Researcher: The target is CheD, a probable chemoreceptor glutamine deamidase from Methanomicrobiales, and the binder is a nanobody.

Target sequence: MADPVPPNGQTAMIGIGEYRVGSFPMMTIGLGSCIGLTLYDDSLKVGAMVHIMLPESAGREDRPGKYADTAIPLLLKELGAHGCKSRSLVAKMAGGACMFEYFGTNLNIGERNAEKVRALLKEHNIPLIKEDVGGKVGRSVTFHPASGGKVNVRRADGTTGVL

Starting nanobody: QVQLVESGGGSVQPGGSLRLSCVVSGYSISYFLMGWFRQVPGKGLEWVSGILDLLGETYYADSVKGRFTISQDNAKNTVYLQMNSLKPEDTAMYYCAAYNPFIWTPDKNYYWGKGTQVTVSS

The predicted pose of the binder on its target:
């Protein structure tokens, strides 16, 4: 169940495994290996944002938004309830960093998250039109459904971008 | 505040075994990537092993695969490194480290213990 719509003009804050659906601004902060994923219907000016922590639920039954494999179907269901068709959606994502500079070959959880999200979006025929993923810097993201689905990214090194 | 306290170091002969412990306080280790690192004087820090219990995954440097085993007891908030078939090259100060890979913060993303000495010699 989606959280209540915030007061007019306020940005909804999204923590790990949380999601929002609507036309109000949405923000998630402190993305390390986690992915901030947006799905957006420009014709309706409705979108969803989720903060994904891991690629697969692997039988865990806690918050479905934590895992790419359960979060994306959840967002599609919730967007459908708002009148959005999956074929009308576009995706953007940010995050997936690996801030730990050690030579272990299997420690890049961020890369695993990004790859799983790409695979799931392809499976559902949803174009991933913009991304800001990988590297060694944390990110914060603000999504503006009412402003054409613009996604503002602020990186830990002080740089910014628009997706 | 997160604190890490290592123990279990000591002196052993080549081929011997030691078990290091790292007791963590101030936060649950369930969401951390827990790791062991080592440093020989005059050399850089070397990553040895890691565990992300949330995923049931363990990781090892090539130099220790098959000889070292990392494990975790969440009830005791403790990480272990079982070191078997020890070699003189394993002599180092061993550090426990905690890292939250999921969330970036502007302050600290890593926490370190003060280390425990392992010496392997005849």
């Amino acid at each position: 169940m989606a959280d209540p719509v915030p007061p007019n003009g306020q940005t909804a804050m999204i923590g790990i495994g949380e999601y929002r659906v609507g036309s109000f601004p949405m923000m998630t902060i402190g993305l390390g290996s986690c992915i901030g994923l947006t799905l957006y219907d420009d014709s309706l000016k409705v979108g969803a944002m989720v903060h994904i922590m891991l690629p697969e639920s692997a039988g865990r039954e806690d918050r479905p938004g934590k895992y790419a494999d359960t979060a994306i179907p959840l967002l599609l269901k919730e967007l459908g309830a708002h009148g959005c068709k999956s074929r009308s959606l576009v995706a953007k994502m940010a995050g997936g960093a690996c801030m730990f500079e050690y030579f272990g070959t299997n420690l890049n959880i961020g890369e695993r998250n990004a790859e799983k999200v790409r695979a799931l979006l392809k499976e559902h025929n949803i174009p991933l039109i913009k991304e800001d993923v990988g590297g060694k810097v944390g990110r914060s993201v603000t999504f503006h459904p009412a402003s054409g689905g613009k996604v503002n990214v602020r990186r830990a090194d002080g740089t910014t971008g628009v997706l | 505040q997160v604190q890490l306290v290592e123990s279990g170091g000591g002196s052993v002969q080549p081929g011997g075994s030691l078990r290091l412990s790292c007791v963590v306080s101030g936060y649950s280790i369930s969401y951390f990537l827990m790791g062991w690192f080592r440093q020989v004087p005059g050399k850089g820090l070397e990553w040895v092993s890691g565990i992300l219990d949330l995923l049931g995954e363990t990781y090892y440097a090539d130099s220790v695969k098959g000889r070292f085993t990392i494990s975790q007891d969440n009830a005791k908030n403790t990480v272990y490194l079982q070191m078997n078939s020890l070699k003189p090259e394993d002599t180092a100060m061993y550090y426990c480290a905690a890292y939250n890979p999921f969330i970036w913060t502007p302050d600290k993303n890593y926490y370190w213990g003060k280390g425990t000495q392992v010496t392997v010699s005849s």

Where is the site?

Modeller: Mostly on target loops, around G32 to C34, M53 and L54, and M99 to L107, with nearby strands and helical I109 and R112. Numbering is sequential along each chain, with no antibody scheme. All structures and binding effects here are computed estimates, untested by experiment.

Researcher: Call the best design so far the template. Binder L55 touches target L54, while P101 in CDR3 meets target I109 and hydrogen-bonds through its backbone to S33. Does L to I at position 55, with P to I at 101, hurt binding?

Modeller: No, it is predicted to help, and this mutant becomes the template. Those contacts persist, and I101 also reaches target F100, although binder Y99 loses target M99. The added hydrophobic contact may contribute, but neither substitution is isolated.

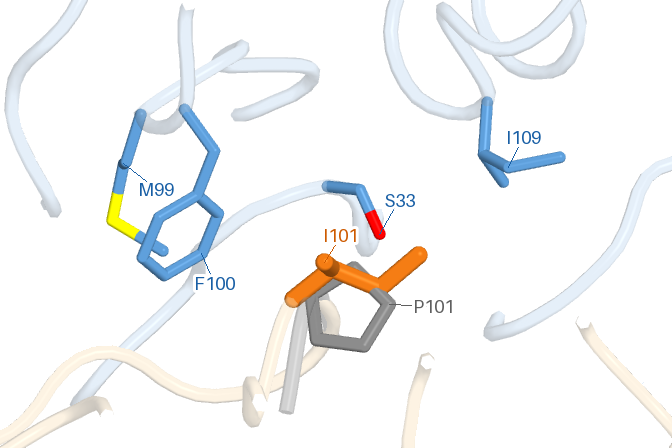
P to I at position 101, old side chain gray and new orange, with target S33, M99, F100 and I109 in blue. In every panel, a dashed line is a polar contact in that particular model; a bond that most other predictions lack is treated as absent in the text.

Researcher: Binder F102 in CDR3 lies against target C34, M53 and L54, with backbone bonds to G32 through C34. Does F to A at position 102 leave affinity intact?

Modeller: No, predicted affinity drops sharply. Alanine touches only target I16, the pose shifts, and binder I101 loses its bonds to S33. A methyl group seems too small to seat this loop.

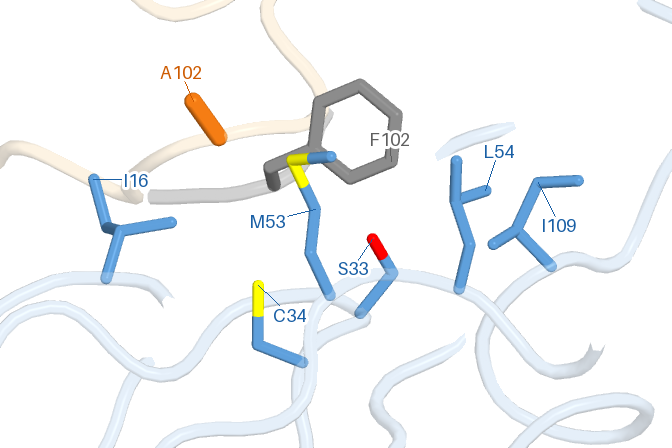
F to A at position 102, with target I16, C34, M53 and L54.

Researcher: Binder L52 in CDR2 touches target I109. Is binding gained or reduced with L to W at position 52 plus F to H at 102?

Modeller: Greatly reduced, in the prediction. W52 adds target L54, but H102 keeps only M53 and the bond to G32. The smaller, more polar ring may suit this hydrophobic patch poorly, though tryptophan could share the blame.

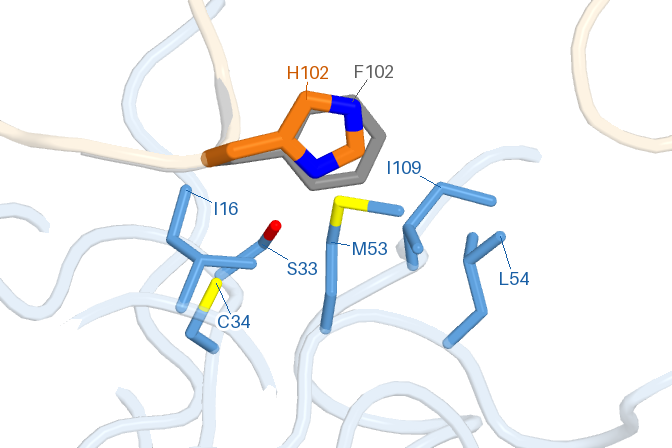
F to H at position 102, with target C34, M53 and L54.

Researcher: Binder Y99 touches target F100 and F103, and I101 meets F100 and I109. Does Y to H at position 99, with I to F at 101, make a stronger or weaker binder?

Modeller: Much weaker, as modelled. H99 loses target F103. F101 adds target L107, but its neighbour F102 loses the backbone bond to C34. Polarity at 99 or crowding at 101 could be responsible.

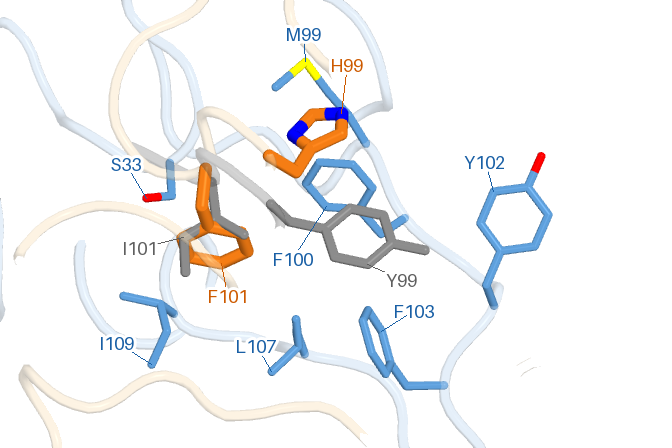
I to F at position 101 and Y to H at 99, with target S33, F100, F103 and L107.

Researcher: Binder Y59 in CDR2 rests on target L107, and Y110 in CDR3 on target F100. Does Y to K at position 59, with Y to E at 110, hurt binding?

Modeller: No, predicted binding improves, and both join the template. Each keeps its partner, and K59 adds target N106. Their methylene groups may supply enough contact without aromatic rings.

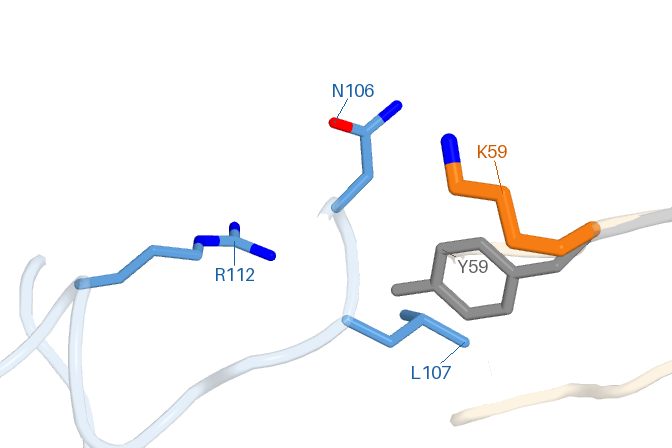
Y to K at position 59, with target N106, L107 and R112.

Researcher: Binder I55 and F102 both touch target L54. Does I to G at position 55, with F to H at 102, leave affinity intact?

Modeller: No, computed affinity falls steeply. Glycine only grazes the target, and H102 hydrogen-bonds to target S33 but loses L54. Uncovering that leucine plausibly costs more than a polar contact repays.

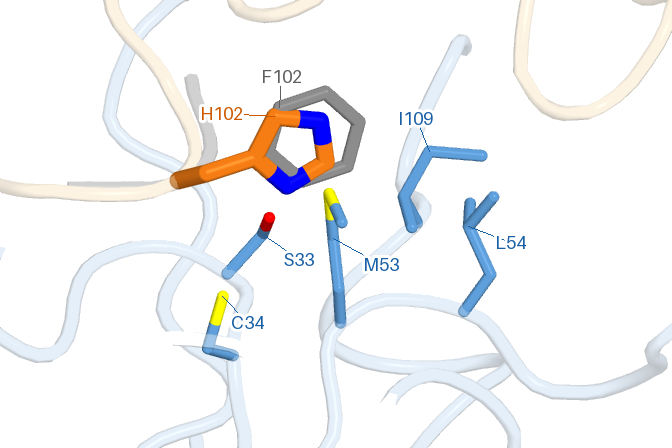
F to H at position 102, with target S33, C34, M53 and L54.

Researcher: Binder I103 in CDR3 sits against target I16 and G30. Is binding gained or reduced with I to T at position 103 plus I to R at 55, beside target L54?

Modeller: Predicted binding is greatly reduced. No reliable arrangement emerges, so there are no contacts to interpret. Both substitutions put polar groups at hydrophobic contacts, and either might be at fault.

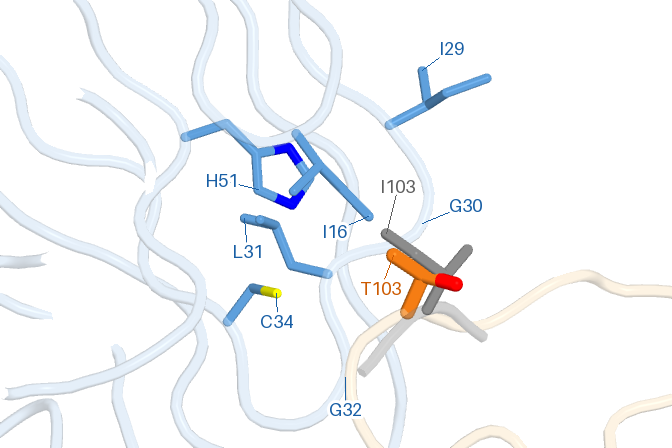
I to T at position 103, with target I16 and G30.

Researcher: Binder L33 in CDR1 touches target F103, while E57 in CDR2 meets L107 and forms a salt bridge with target R112. Is the mutant with L to F at position 33 and E to P at 57 stronger or weaker?

Modeller: Far weaker, by prediction. F33 moves to target F100 and L107, and P57 makes no lasting contact. The lost salt bridge, proline's rigidity or the bulk at 33 could each matter.

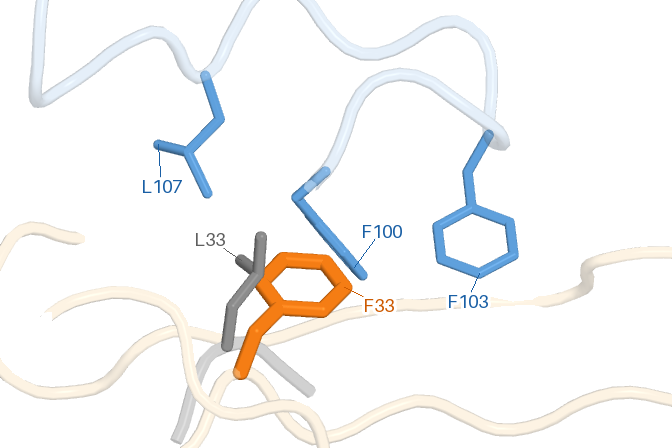
L to F at position 33, with target F100, F103 and L107.

Researcher: Binder Y31 in CDR1 touches target M53 and hydrogen-bonds to K66. Does Y to E at position 31, with I to L at 101 and F to S at 102, hurt binding?

Modeller: Yes, predicted binding suffers badly. E31 forms a salt bridge with target K66, but L101 loses target S33 and F100, and S102 only brushes the surface. Losing the CDR3 backbone bonds and packing probably outweighs the new charge pair.

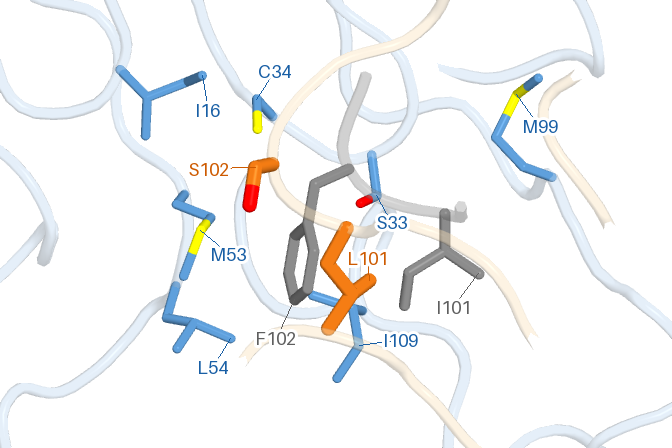
F to S at position 102 and I to L at 101, with target S33, C34, M53, L54 and I109.

Researcher: Does L to R at position 33, replacing the binder leucine beside target F103, leave affinity intact?

Modeller: No, modelled affinity drops sharply. R33 touches target T105 and L107 and hydrogen-bonds to the T105 backbone, but binder I101 loses target F100. A long, charged side chain probably fits poorly among these hydrophobic residues.

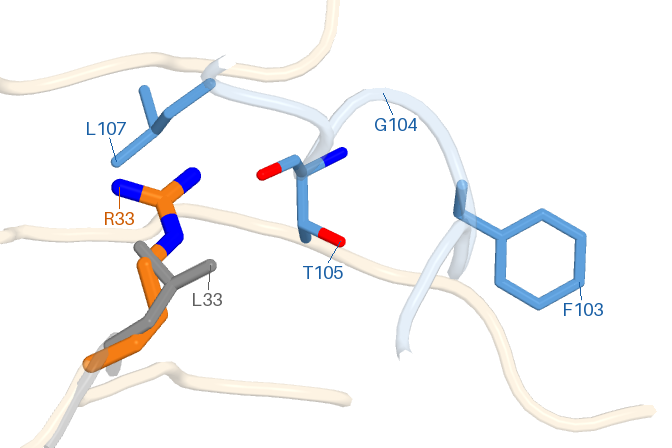
L to R at position 33, with target F103, T105 and L107.

Researcher: Binder Y99 in CDR3 lies against target F100 and F103. Is binding gained or reduced with Y to L at position 99?

Modeller: Gained, in the prediction, and leucine enters the template. It touches the same two rings, so the contacts alone don't explain the gain. A wholly nonpolar side chain may suit them better than tyrosine or histidine.

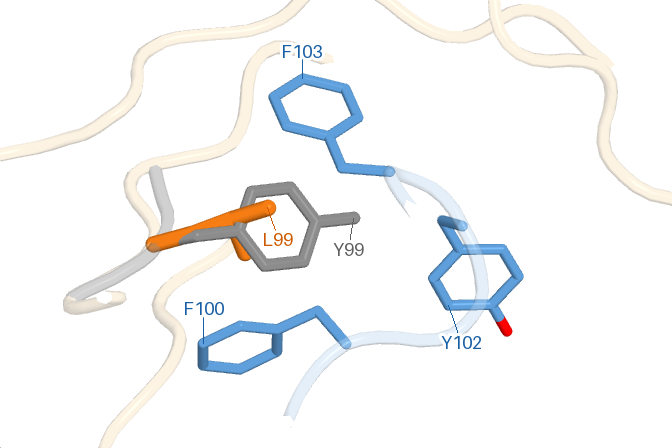
Y to L at position 99, with target F100, Y102 and F103.

Researcher: Binder I55 in CDR2 rests on target L54. Does I to M at position 55 make a stronger or weaker binder?

Modeller: Weaker, as computed, even though methionine keeps target L54 and adds P55 and I109. Its flexible chain may cost more to hold in place than branched isoleucine.

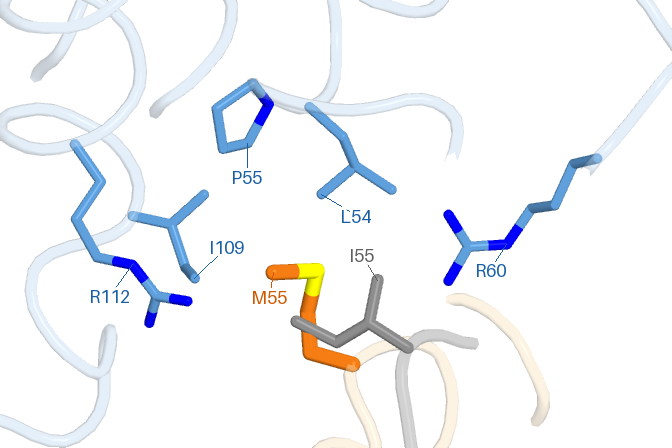
I to M at position 55, with target L54, P55 and I109.

Researcher: Binder G35 in CDR1 and G50 in CDR2 graze target F103. Binder L54 touches target M53 and L54, with a backbone bond to R60. Do G to S at position 35, G to P at 50 and L to M at 54 hurt binding?

Modeller: No, together they are predicted to help, and all join the template. P50 meets target T105 and L107, M54 keeps only M53, and S35 makes no consistent contact. In the binder framework, W47 trades target F103 for F100 and Y102, while E46 picks up F103. A better fit against that loop is plausible, but no single substitution can be credited.

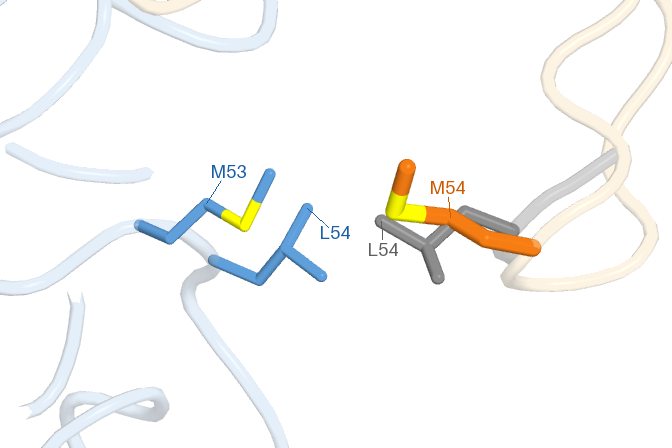
L to M at position 54, with target M53 and L54.

Researcher: Binder E110 now touches target F100 and hydrogen-bonds to Y102. Does E to L at position 110, with F to M at 102, leave affinity intact?

Modeller: No, predicted affinity falls greatly. L110 loses the bond to target Y102, and binder F37 and L45 lose that tyrosine too. M102 keeps its backbone bonds but stops packing against target C34. Either loss could matter.

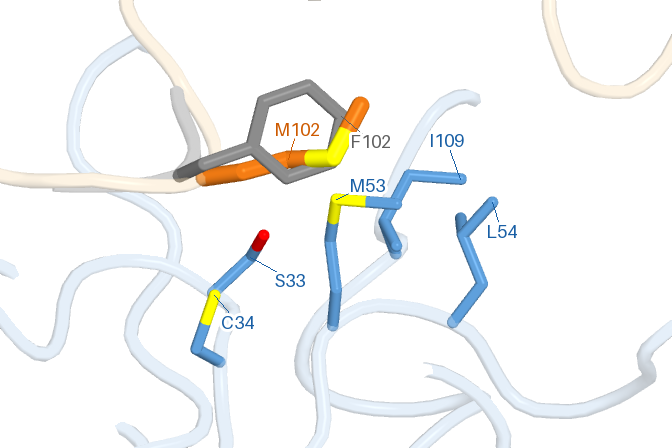
F to M at position 102, with target C34, M53 and L54.

Researcher: Binder F102 still covers target C34, M53 and L54. Is binding gained or reduced with F to V at position 102?

Modeller: Greatly reduced, by prediction, with no dependable bound arrangement. Valine is hydrophobic but probably too short to span the patch.

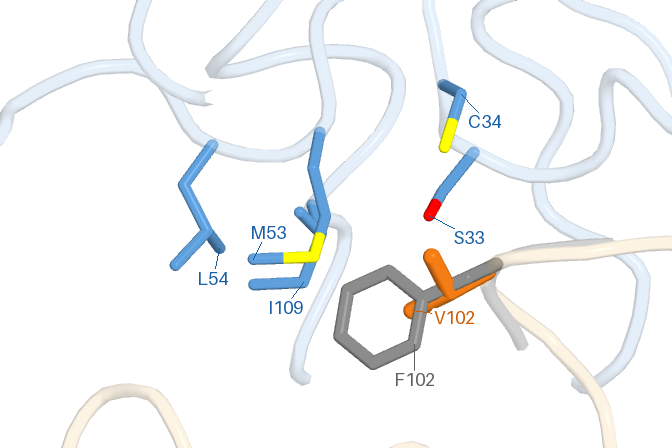
F to V at position 102, with target C34, M53 and L54.

Researcher: Against that same patch, does F to Q at position 102 give a stronger or weaker binder?

Modeller: Much weaker, as modelled. Glutamine makes backbone bonds to target G32 through C34, yet packs only against M53. Those bonds apparently cannot replace the ring's hydrophobic surface.

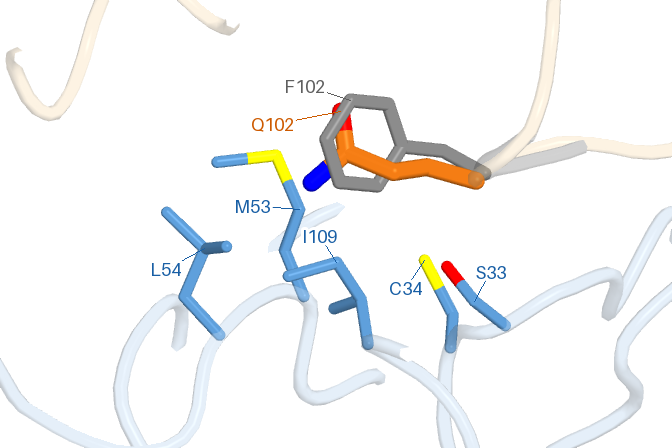
F to Q at position 102, with target S33, C34, M53 and L54.

Researcher: Which design is best overall?

Modeller: The template carrying S35, P50, M54, I55, K59, L99, I101 and E110. It is predicted to bind far better than the start, with a confidently modelled interface.

Final nanobody: QVQLVESGGGSVQPGGSLRLSCVVSGYSISYFLMSWFRQVPGKGLEWVSPILDMIGETKYADSVKGRFTISQDNAKNTVYLQMNSLKPEDTAMYYCAALNIFIWTPDKNEYWGKGTQVTVSS

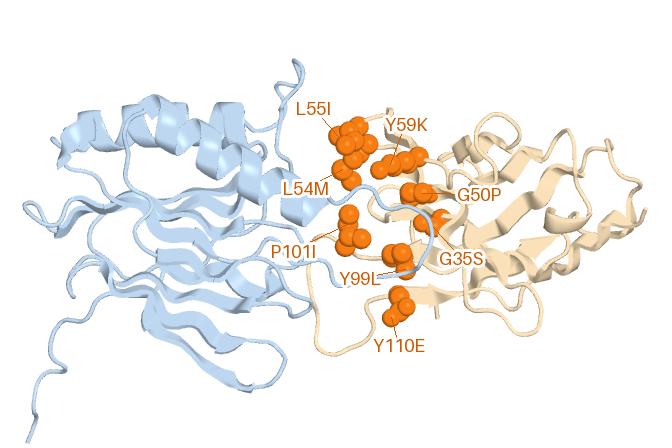
The final complex, target pale blue and binder pale orange, with side chains that differ from the start as orange spheres.

Researcher: What does this target want from a binder?

Modeller: The predictions favor a hydrophobic CDR3 whose backbone pairs with target G30, G32 and S33. Phenylalanine at 102 covers target C34, M53 and L54, flanked by binder I101, I103 and W104. They also favor leucine at 33 and 99, isoleucine at 55, and framework aromatics against the target loop around Y102, with binder E57 retained opposite target R112. They disfavor small or polar residues at 102, arginine at 33 and methionine at 55. Polarity at 103 and extra bulk at 33 or 101 also look risky, though that evidence comes from combined substitutions.